Scientist: The surface our binder covers, on a nitroreductase family deazaflavin-dependent oxidoreductase from Actinomycetota, mixes aromatic and greasy residues with many lysines and arginines. These are the two chains.
Target: MPPDAPQANSPFWWIWERATTVHSAAYKLSNGRVGGKAYGVPVVLVDSVGRKSGKRRTHPLLCDEQGENIVIVASKGGVDKHPAWYHNLKASPETKINWRGENRRVRARETEGAERQRLWDRMAEVYPTYNQYQSRTERQIPVIVLEPAA
Starting binder: NLKEEIKKLKIIIIVLIIAITIAEIILFLLEKFGGPDSKKKQKKVKQIIISLLMEKYDYIDELHEVEDDLEAEQQ
How does this first template sit there?

Colleague: On two helices. From helix 1, the binder's I14 packs on the target's W16 and L27 on its Y39. From helix 2, I50 and M54 cover target residues A38, Y39, L62, Y127 and Y130, while an acidic stretch from D58 to E71 faces target residues K52, K55, R57, K76 and K81. Keep in mind that every structure and verdict here comes from a model; nothing has been measured in a lab.

Scientist: The first step makes three helix 2 swaps, M54Q, D58E and E67H. Is that variant worth pursuing for binding?

Colleague: No, it is predicted to bind far worse, so the template stays. M54 packs on the target's L62, Y127 and Y130; Q54 keeps L62 but trades the other two for Y133. E58 still reaches K76. E67 has a salt bridge with R57, and H67 packs on W13 instead. Losing that acid beside an arginine probably hurts, though the three swaps can't be separated.

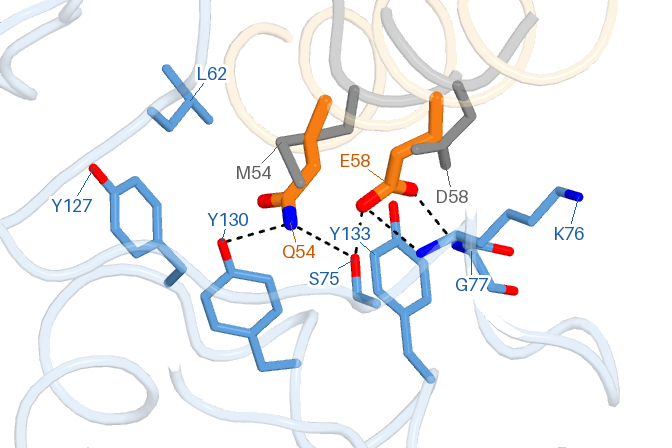
Binder swaps M54Q and D58E, old side chains gray and new ones orange, near target residues L62, K76, Y127, Y130 and Y133 in blue. These views use one predicted model apiece and draw its polar contacts as dashes; the text follows the consensus of the predictions, so the two can differ.

Scientist: Next, K46Y and E67K, both on helix 2. Does predicted binding drop?

Colleague: Yes, it drops a long way, and the template is kept. The model finds no placement it trusts, so there are no new contacts to read. In the template, K46 packs on the target's Y39 and E67 pairs with R57. K67 would put positive charge near that arginine, a likely source of repulsion. What Y46 contributes is unclear.

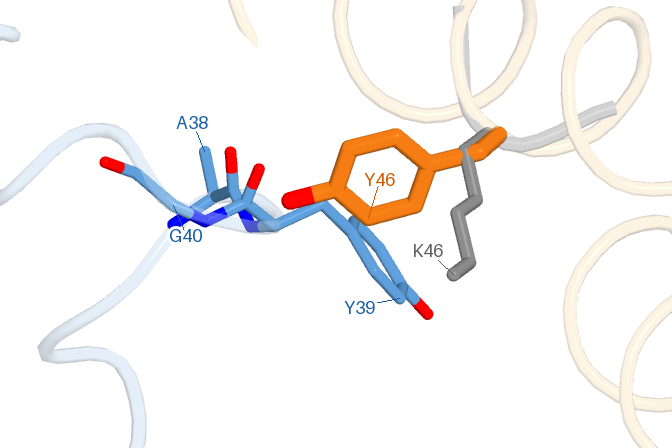
Binder swap K46Y, with the variant laid onto the earlier design's pose, near target residues A38, Y39 and G40.

Scientist: What happens to binding with L27D on helix 1 plus E62A and E71D on helix 2?

Colleague: It likely goes down, by a large margin, and the template stands. Again the variant has no reliable pose. What is at stake is L27's packing on the target's Y39, E62's salt bridges with K76 and K81, and E71's with K55. D27 would put a charge where a greasy side chain met an aromatic ring, which may be part of the trouble.

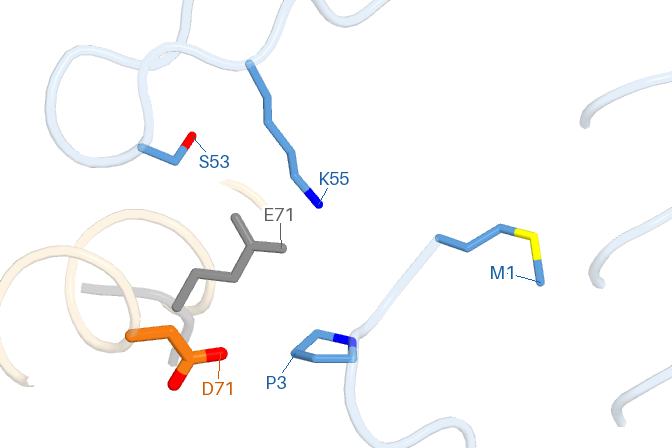
Binder swap E71D, with the variant laid onto the earlier design's pose, near target residues S53 and K55.

Scientist: Then E24Q on helix 1 with M54E on helix 2. Does the pair strengthen the predicted hold on the target?

Colleague: Yes, binding is predicted to be stronger, and both swaps enter the template. E24 hardly meets the target's Y39, while Q24 hydrogen-bonds to it. E54 keeps L62 and replaces packing on Y127 and Y130 with hydrogen bonds to Y130 and Y133. Polar side chains can suit tyrosine hydroxyls, which may be why this works, but neither swap is tested alone.

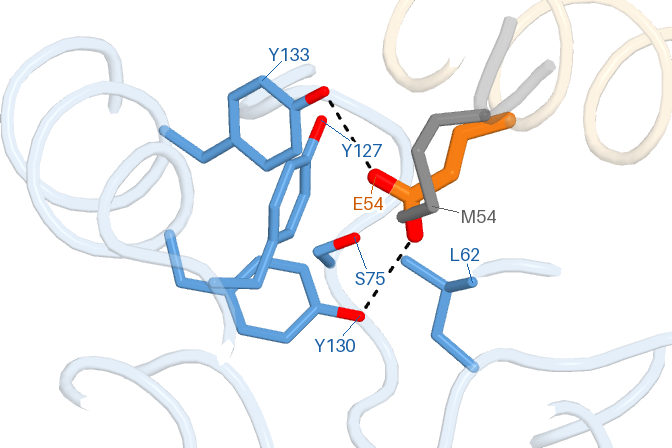
Binder swap M54E near target residues L62, Y127, Y130 and Y133.

Scientist: On that new template, I13S on helix 1 with L53M and E65D on helix 2. Is stronger binding expected?

Colleague: No; predicted binding matches the template, which stays. S13 touches the target's W13 where I13 only grazed W16. Residue 53 brushes Y39 either way. D65 gives up E65's salt bridge with K52 but keeps the one with R51 and the packing on A84. Holding on to the negative charge may be why so little changes.

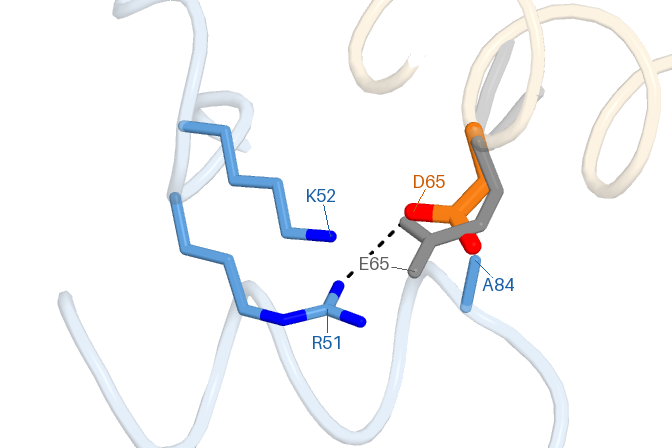
Binder swap E65D near target residues R51, K52 and A84.

Scientist: Three more on helix 2: D61E, H64L and E65R. Worth pursuing for binding?

Colleague: No, the prediction is far worse, with no dependable pose, so the template holds. D61 hydrogen-bonds to the backbone of the target's A84 and W85, H64 packs on R57, and E65 pairs with R51 and K52. R65 would set like charge against like there, a probable problem, though the other two swaps may matter as well.

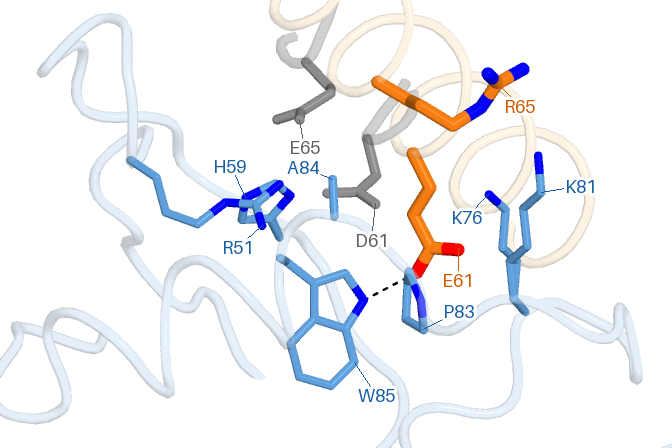
Binder swaps D61E and E65R near target residues R51, K76, K81, A84 and W85.

Scientist: Now I49T and I60W, also on helix 2. Does predicted binding drop?

Colleague: Yes, sharply, and the template is unchanged. The contacts don't say why. T49 still packs on the target's Y39, and W60 packs on T20 where I60 only skimmed W16. A few contacts even appear elsewhere, such as the binder's D61 on P83.

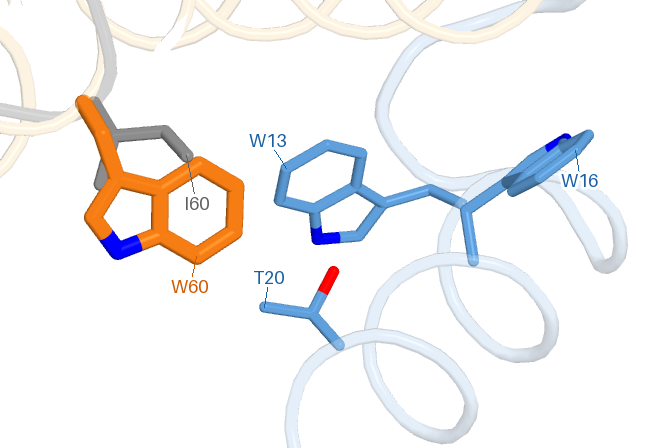
Binder swap I60W near target residues W13, W16 and T20.

Scientist: What does the model expect from D58Y, D68F and E71D, all on helix 2?

Colleague: Binding likely goes down, by a lot, so the template stays. No pose is convincing. D58 packs on the target's K76, D68 hydrogen-bonds to S53 and pairs with R57, and E71 pairs with K55. F68 can do neither of D68's jobs, a plausible part of the loss.

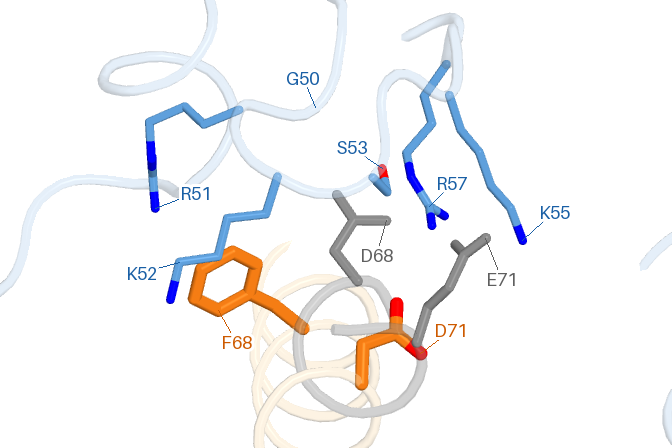
Binder swaps D68F and E71D near target residues K52, S53, K55 and R57.

Scientist: D58Y again, now with D61R and H64I. Does this set strengthen the hold?

Colleague: No, binding is predicted to get much weaker, and the template remains. The model can't place this one either. It puts at risk D58's packing on the target's K76, D61's hydrogen bonds to the backbone of A84 and W85, and H64's packing on R57. R61 is larger and of opposite charge, so it may not replace the aspartate.

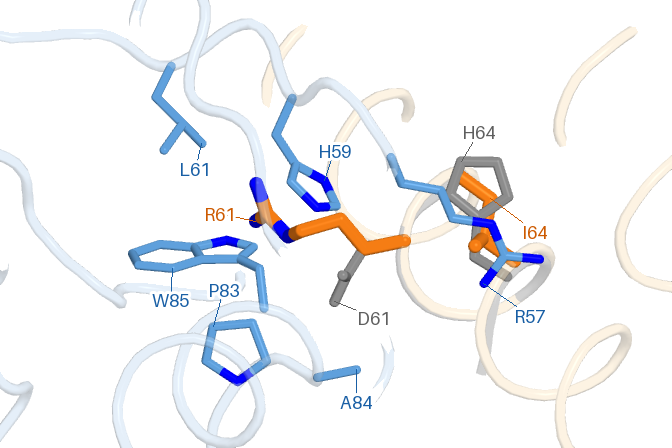
Binder swaps D61R and H64I, with the variant laid onto the earlier design's pose, near target residues R57, H59, A84 and W85.

Scientist: K46W, I50G and E54L, on helix 2. Is binding stronger than the template's?

Colleague: No, it is predicted to weaken, and the template stays. W46 loses K46's contact with the target's Y39. G50 only grazes Y39, where I50 also packs on A38 and Y127. L54 packs on Y39 and L62 but drops the hydrogen bonds to Y130 and Y133. Glycine has no side chain to cover this greasy patch, which probably contributes.

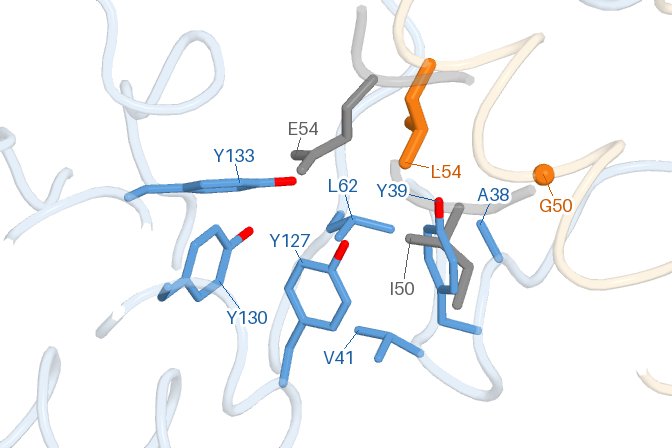
Binder swaps I50G and E54L near target residues A38, Y39, L62, Y127, Y130 and Y133.

Scientist: I17E on helix 1, with E54M and H64Y on helix 2. Worth pursuing?

Colleague: Yes, it is predicted to bind better, and all three swaps are carried forward. Residue 17 has no steady contact before or after. M54, the starting residue restored, packs on the target's L62, Y127, Y130 and Y133. H64 packs on R57 alone; Y64 adds T58 and H59 and hydrogen-bonds to the backbone of T58. A larger aromatic side chain may simply reach more here. The gain comes despite E62 losing its salt bridges with K76 and K81.

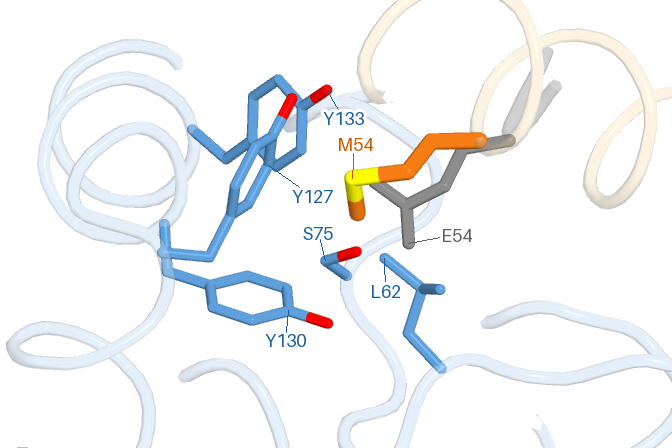
Binder swap E54M near target residues L62, Y127, Y130 and Y133.

Scientist: From there, K7I and K10N on helix 1 and D68N on helix 2. Does predicted binding drop?

Colleague: Yes, a great deal, so the template holds. K7 loses only a faint touch. N10 keeps the target's W16 but not W13. D68 hydrogen-bonds to S53 and to the backbone of R51, K52 and S53; N68 keeps none of that and hydrogen-bonds to R57. Asparagine is about the same size but uncharged, which may suit this basic stretch less.

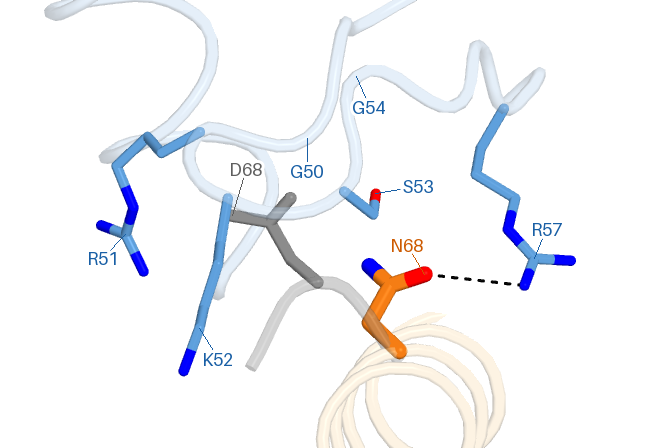
Binder swap D68N near target residues R51, K52, S53 and R57.

Scientist: What happens to binding with Q24P on helix 1 plus S51A and E65D on helix 2?

Colleague: It likely stays put, and so does the template. Residue 24 grazes the target's Y39 in both. A51 loses S51's hydrogen bond to Y127, and D65 loses E65's salt bridge with K81 while still packing on A84. The binder's E62 regains a salt bridge with K76, which may offset this.

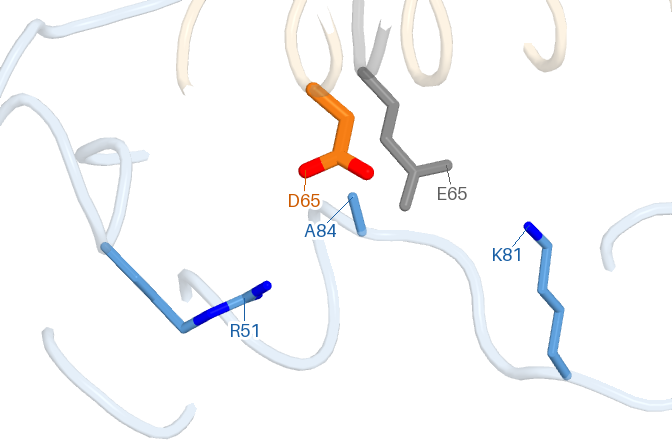
Binder swap E65D near target residues R51, K81 and A84.

Scientist: I50L, M54F and D61W on helix 2. Do they strengthen the hold?

Colleague: No, binding is predicted to be far weaker, and the template stays. L50 packs widely, on the target's A38, Y39, V41, L62 and Y127. F54 keeps L62 but leaves all three tyrosines. W61 packs on R57 and H59 and loses D61's hydrogen bonds to the backbone of A84 and W85. Bulky, uncharged tryptophan seems a poor stand-in for that small acid.

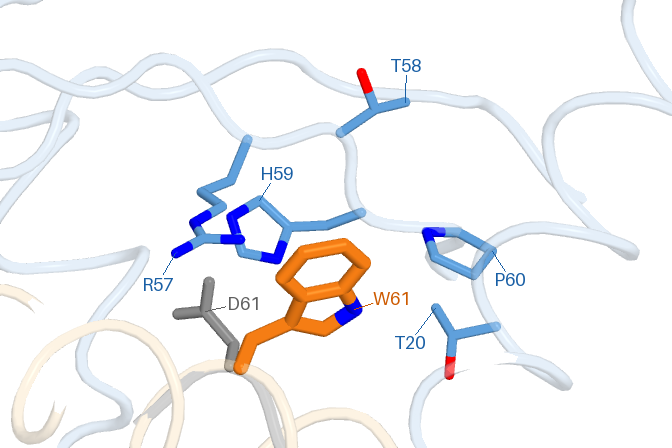
Binder swap D61W, with the old binder laid onto the new pose, near target residues R57, T58, H59 and P60.

Scientist: I50L once more, now with D69F. Is stronger binding predicted?

Colleague: No; it comes out level with the template, which is kept. L50 packs on the target's A38, L62 and Y127 but not Y39. F69 still packs on K52 without D69's salt bridge. New salt bridges, E62 to K76 and E65 to R51, may make up for that.

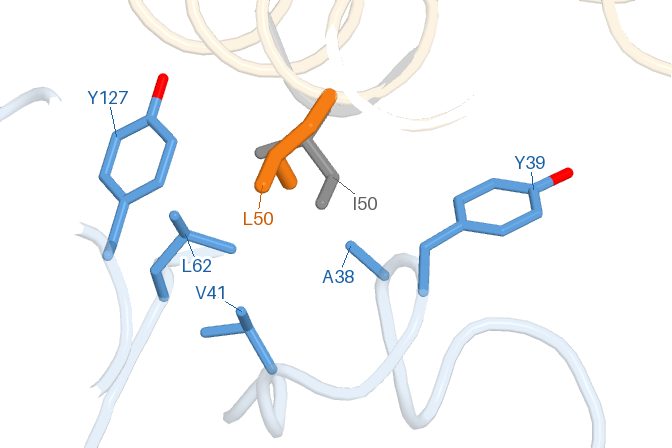
Binder swap I50L near target residues A38, Y39, L62 and Y127.

Scientist: And I50V with D69W. Worth pursuing for binding?

Colleague: Not for binding; the prediction is about the same, and the template stays. V50 covers the target's A38, Y39 and Y127, much as I50 does. W69 packs on K52 but, like F69, has no salt bridge. Valine is still greasy, which probably explains why it is tolerated.

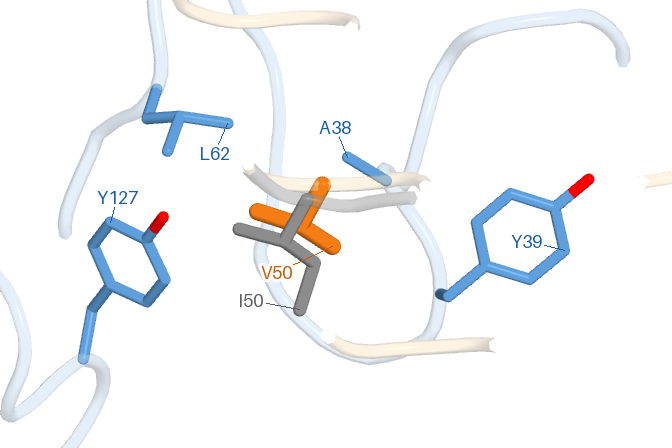
Binder swap I50V near target residues A38, Y39, L62 and Y127.

Scientist: S51D, L53M and A72G, on helix 2. Does predicted binding drop?

Colleague: No, it climbs, and all three join the template. D51 keeps S51's hydrogen bond to the target's Y127. M53 packs on A38, where L53 has no steady contact. G72 only skims K52, which A72 packs on. The added greasy contact from M53 may help, but L53M changed little in its earlier set, so the credit stays shared.

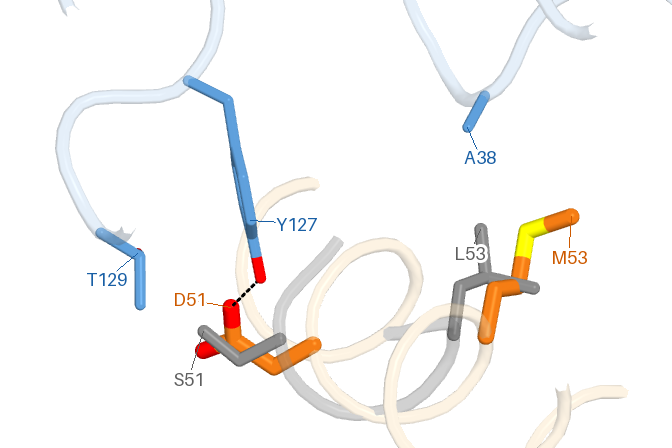
Binder swaps S51D and L53M near target residues A38, Y127 and T129.

Scientist: What does I14F on helix 1 do together with D61V and E65D on helix 2?

Colleague: Binding likely goes down, and far, so the template stays. F14 adds the target's F12 to W16. D65 swaps a salt bridge with K81 for one with K76. V61 still packs on K76, P83 and W85 but loses D61's salt bridge with K76 and its hydrogen bonds to the backbone of A84 and W85. Valine has no polar group to replace those, the likeliest weak point.

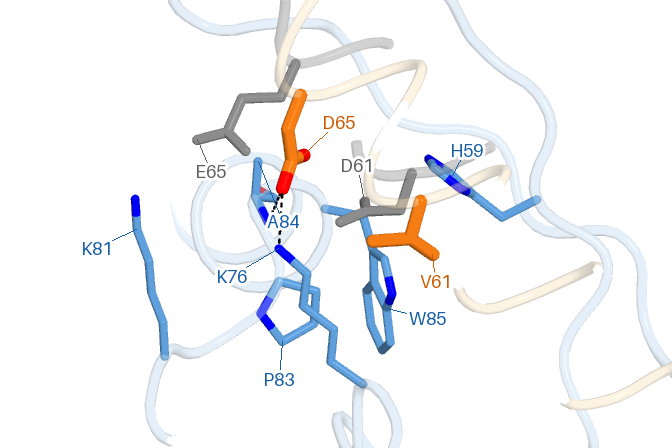
Binder swaps D61V and E65D near target residues K76, K81, P83, A84 and W85.

Scientist: Q24L on helix 1, with Y57I and G72Y on helix 2. Does the hold strengthen?

Colleague: No, binding is predicted to get weaker, and the template is kept. L24 packs on the target's Y39 but loses Q24's hydrogen bond to it, as a nonpolar side chain must. I57 packs on P60 and L61, and Y72 on K52. Those added contacts evidently don't compensate, and the loss can't be pinned on one swap.

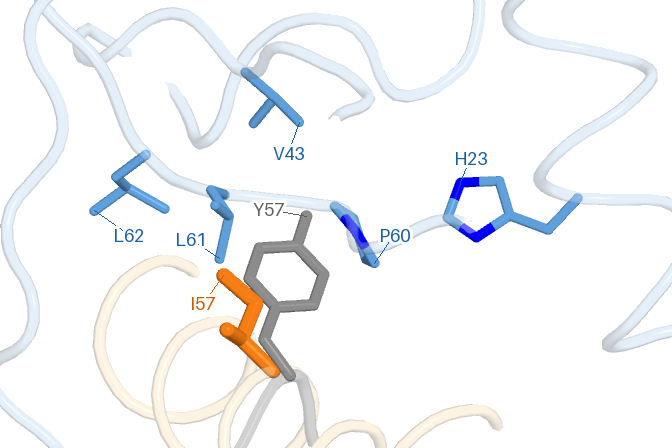
Binder swap Y57I near target residues V43, P60, L61 and L62.

Scientist: So which design ends up on top?

Colleague: The template from the S51D, L53M and A72G step, predicted to bind far better than the start. It also carries E24Q, I17E and H64Y, with M54 back to its original residue.
Final binder: NLKEEIKKLKIIIIVLEIAITIAQIILFLLEKFGGPDSKKKQKKVKQIIIDLMMEKYDYIDELYEVEDDLEGEQQ

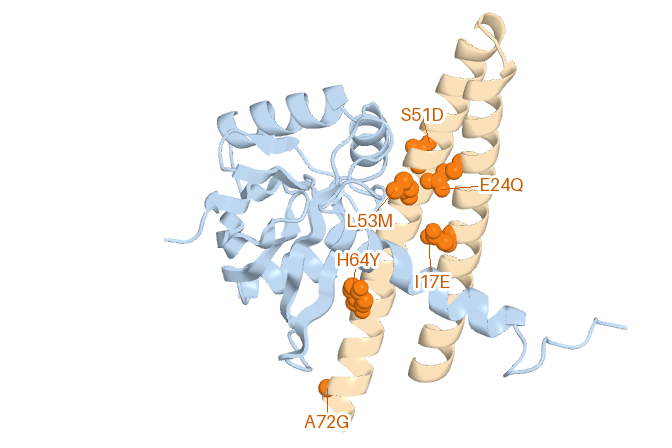
The whole final complex, target in pale blue and binder in pale orange, with side chains that differ from the start as orange spheres.

Scientist: What does this target want from a binder, then?

Colleague: The predictions favor acids on helix 2 facing the target's lysines and arginines. D61 is the clearest case: glutamate, arginine, tryptophan and valine all sit in sets that fall far behind. D58, E67 and D68 look similar, though their swaps always come in company too. E65 tolerates aspartate in two sets, and D69 can apparently be aromatic.

Around the target's A38, Y39, L62 and Y127, position 50 wants a greasy side chain: valine or leucine can hold level, while glycine appears in a weaker set. Position 54 is subtler, since glutamate and methionine both appear in improved sets, but glutamine, leucine and phenylalanine only in worse ones. At 64, tyrosine is favored over histidine, and leucine and isoleucine appear only in failures. On helix 1, keep L27 greasy against Y39; Q24 looks useful there, though proline does no clear harm.

Above all, avoid placing positive charge opposite the basic patch, or trading D61's polar contacts for bulk. More contacts alone don't guarantee a better prediction.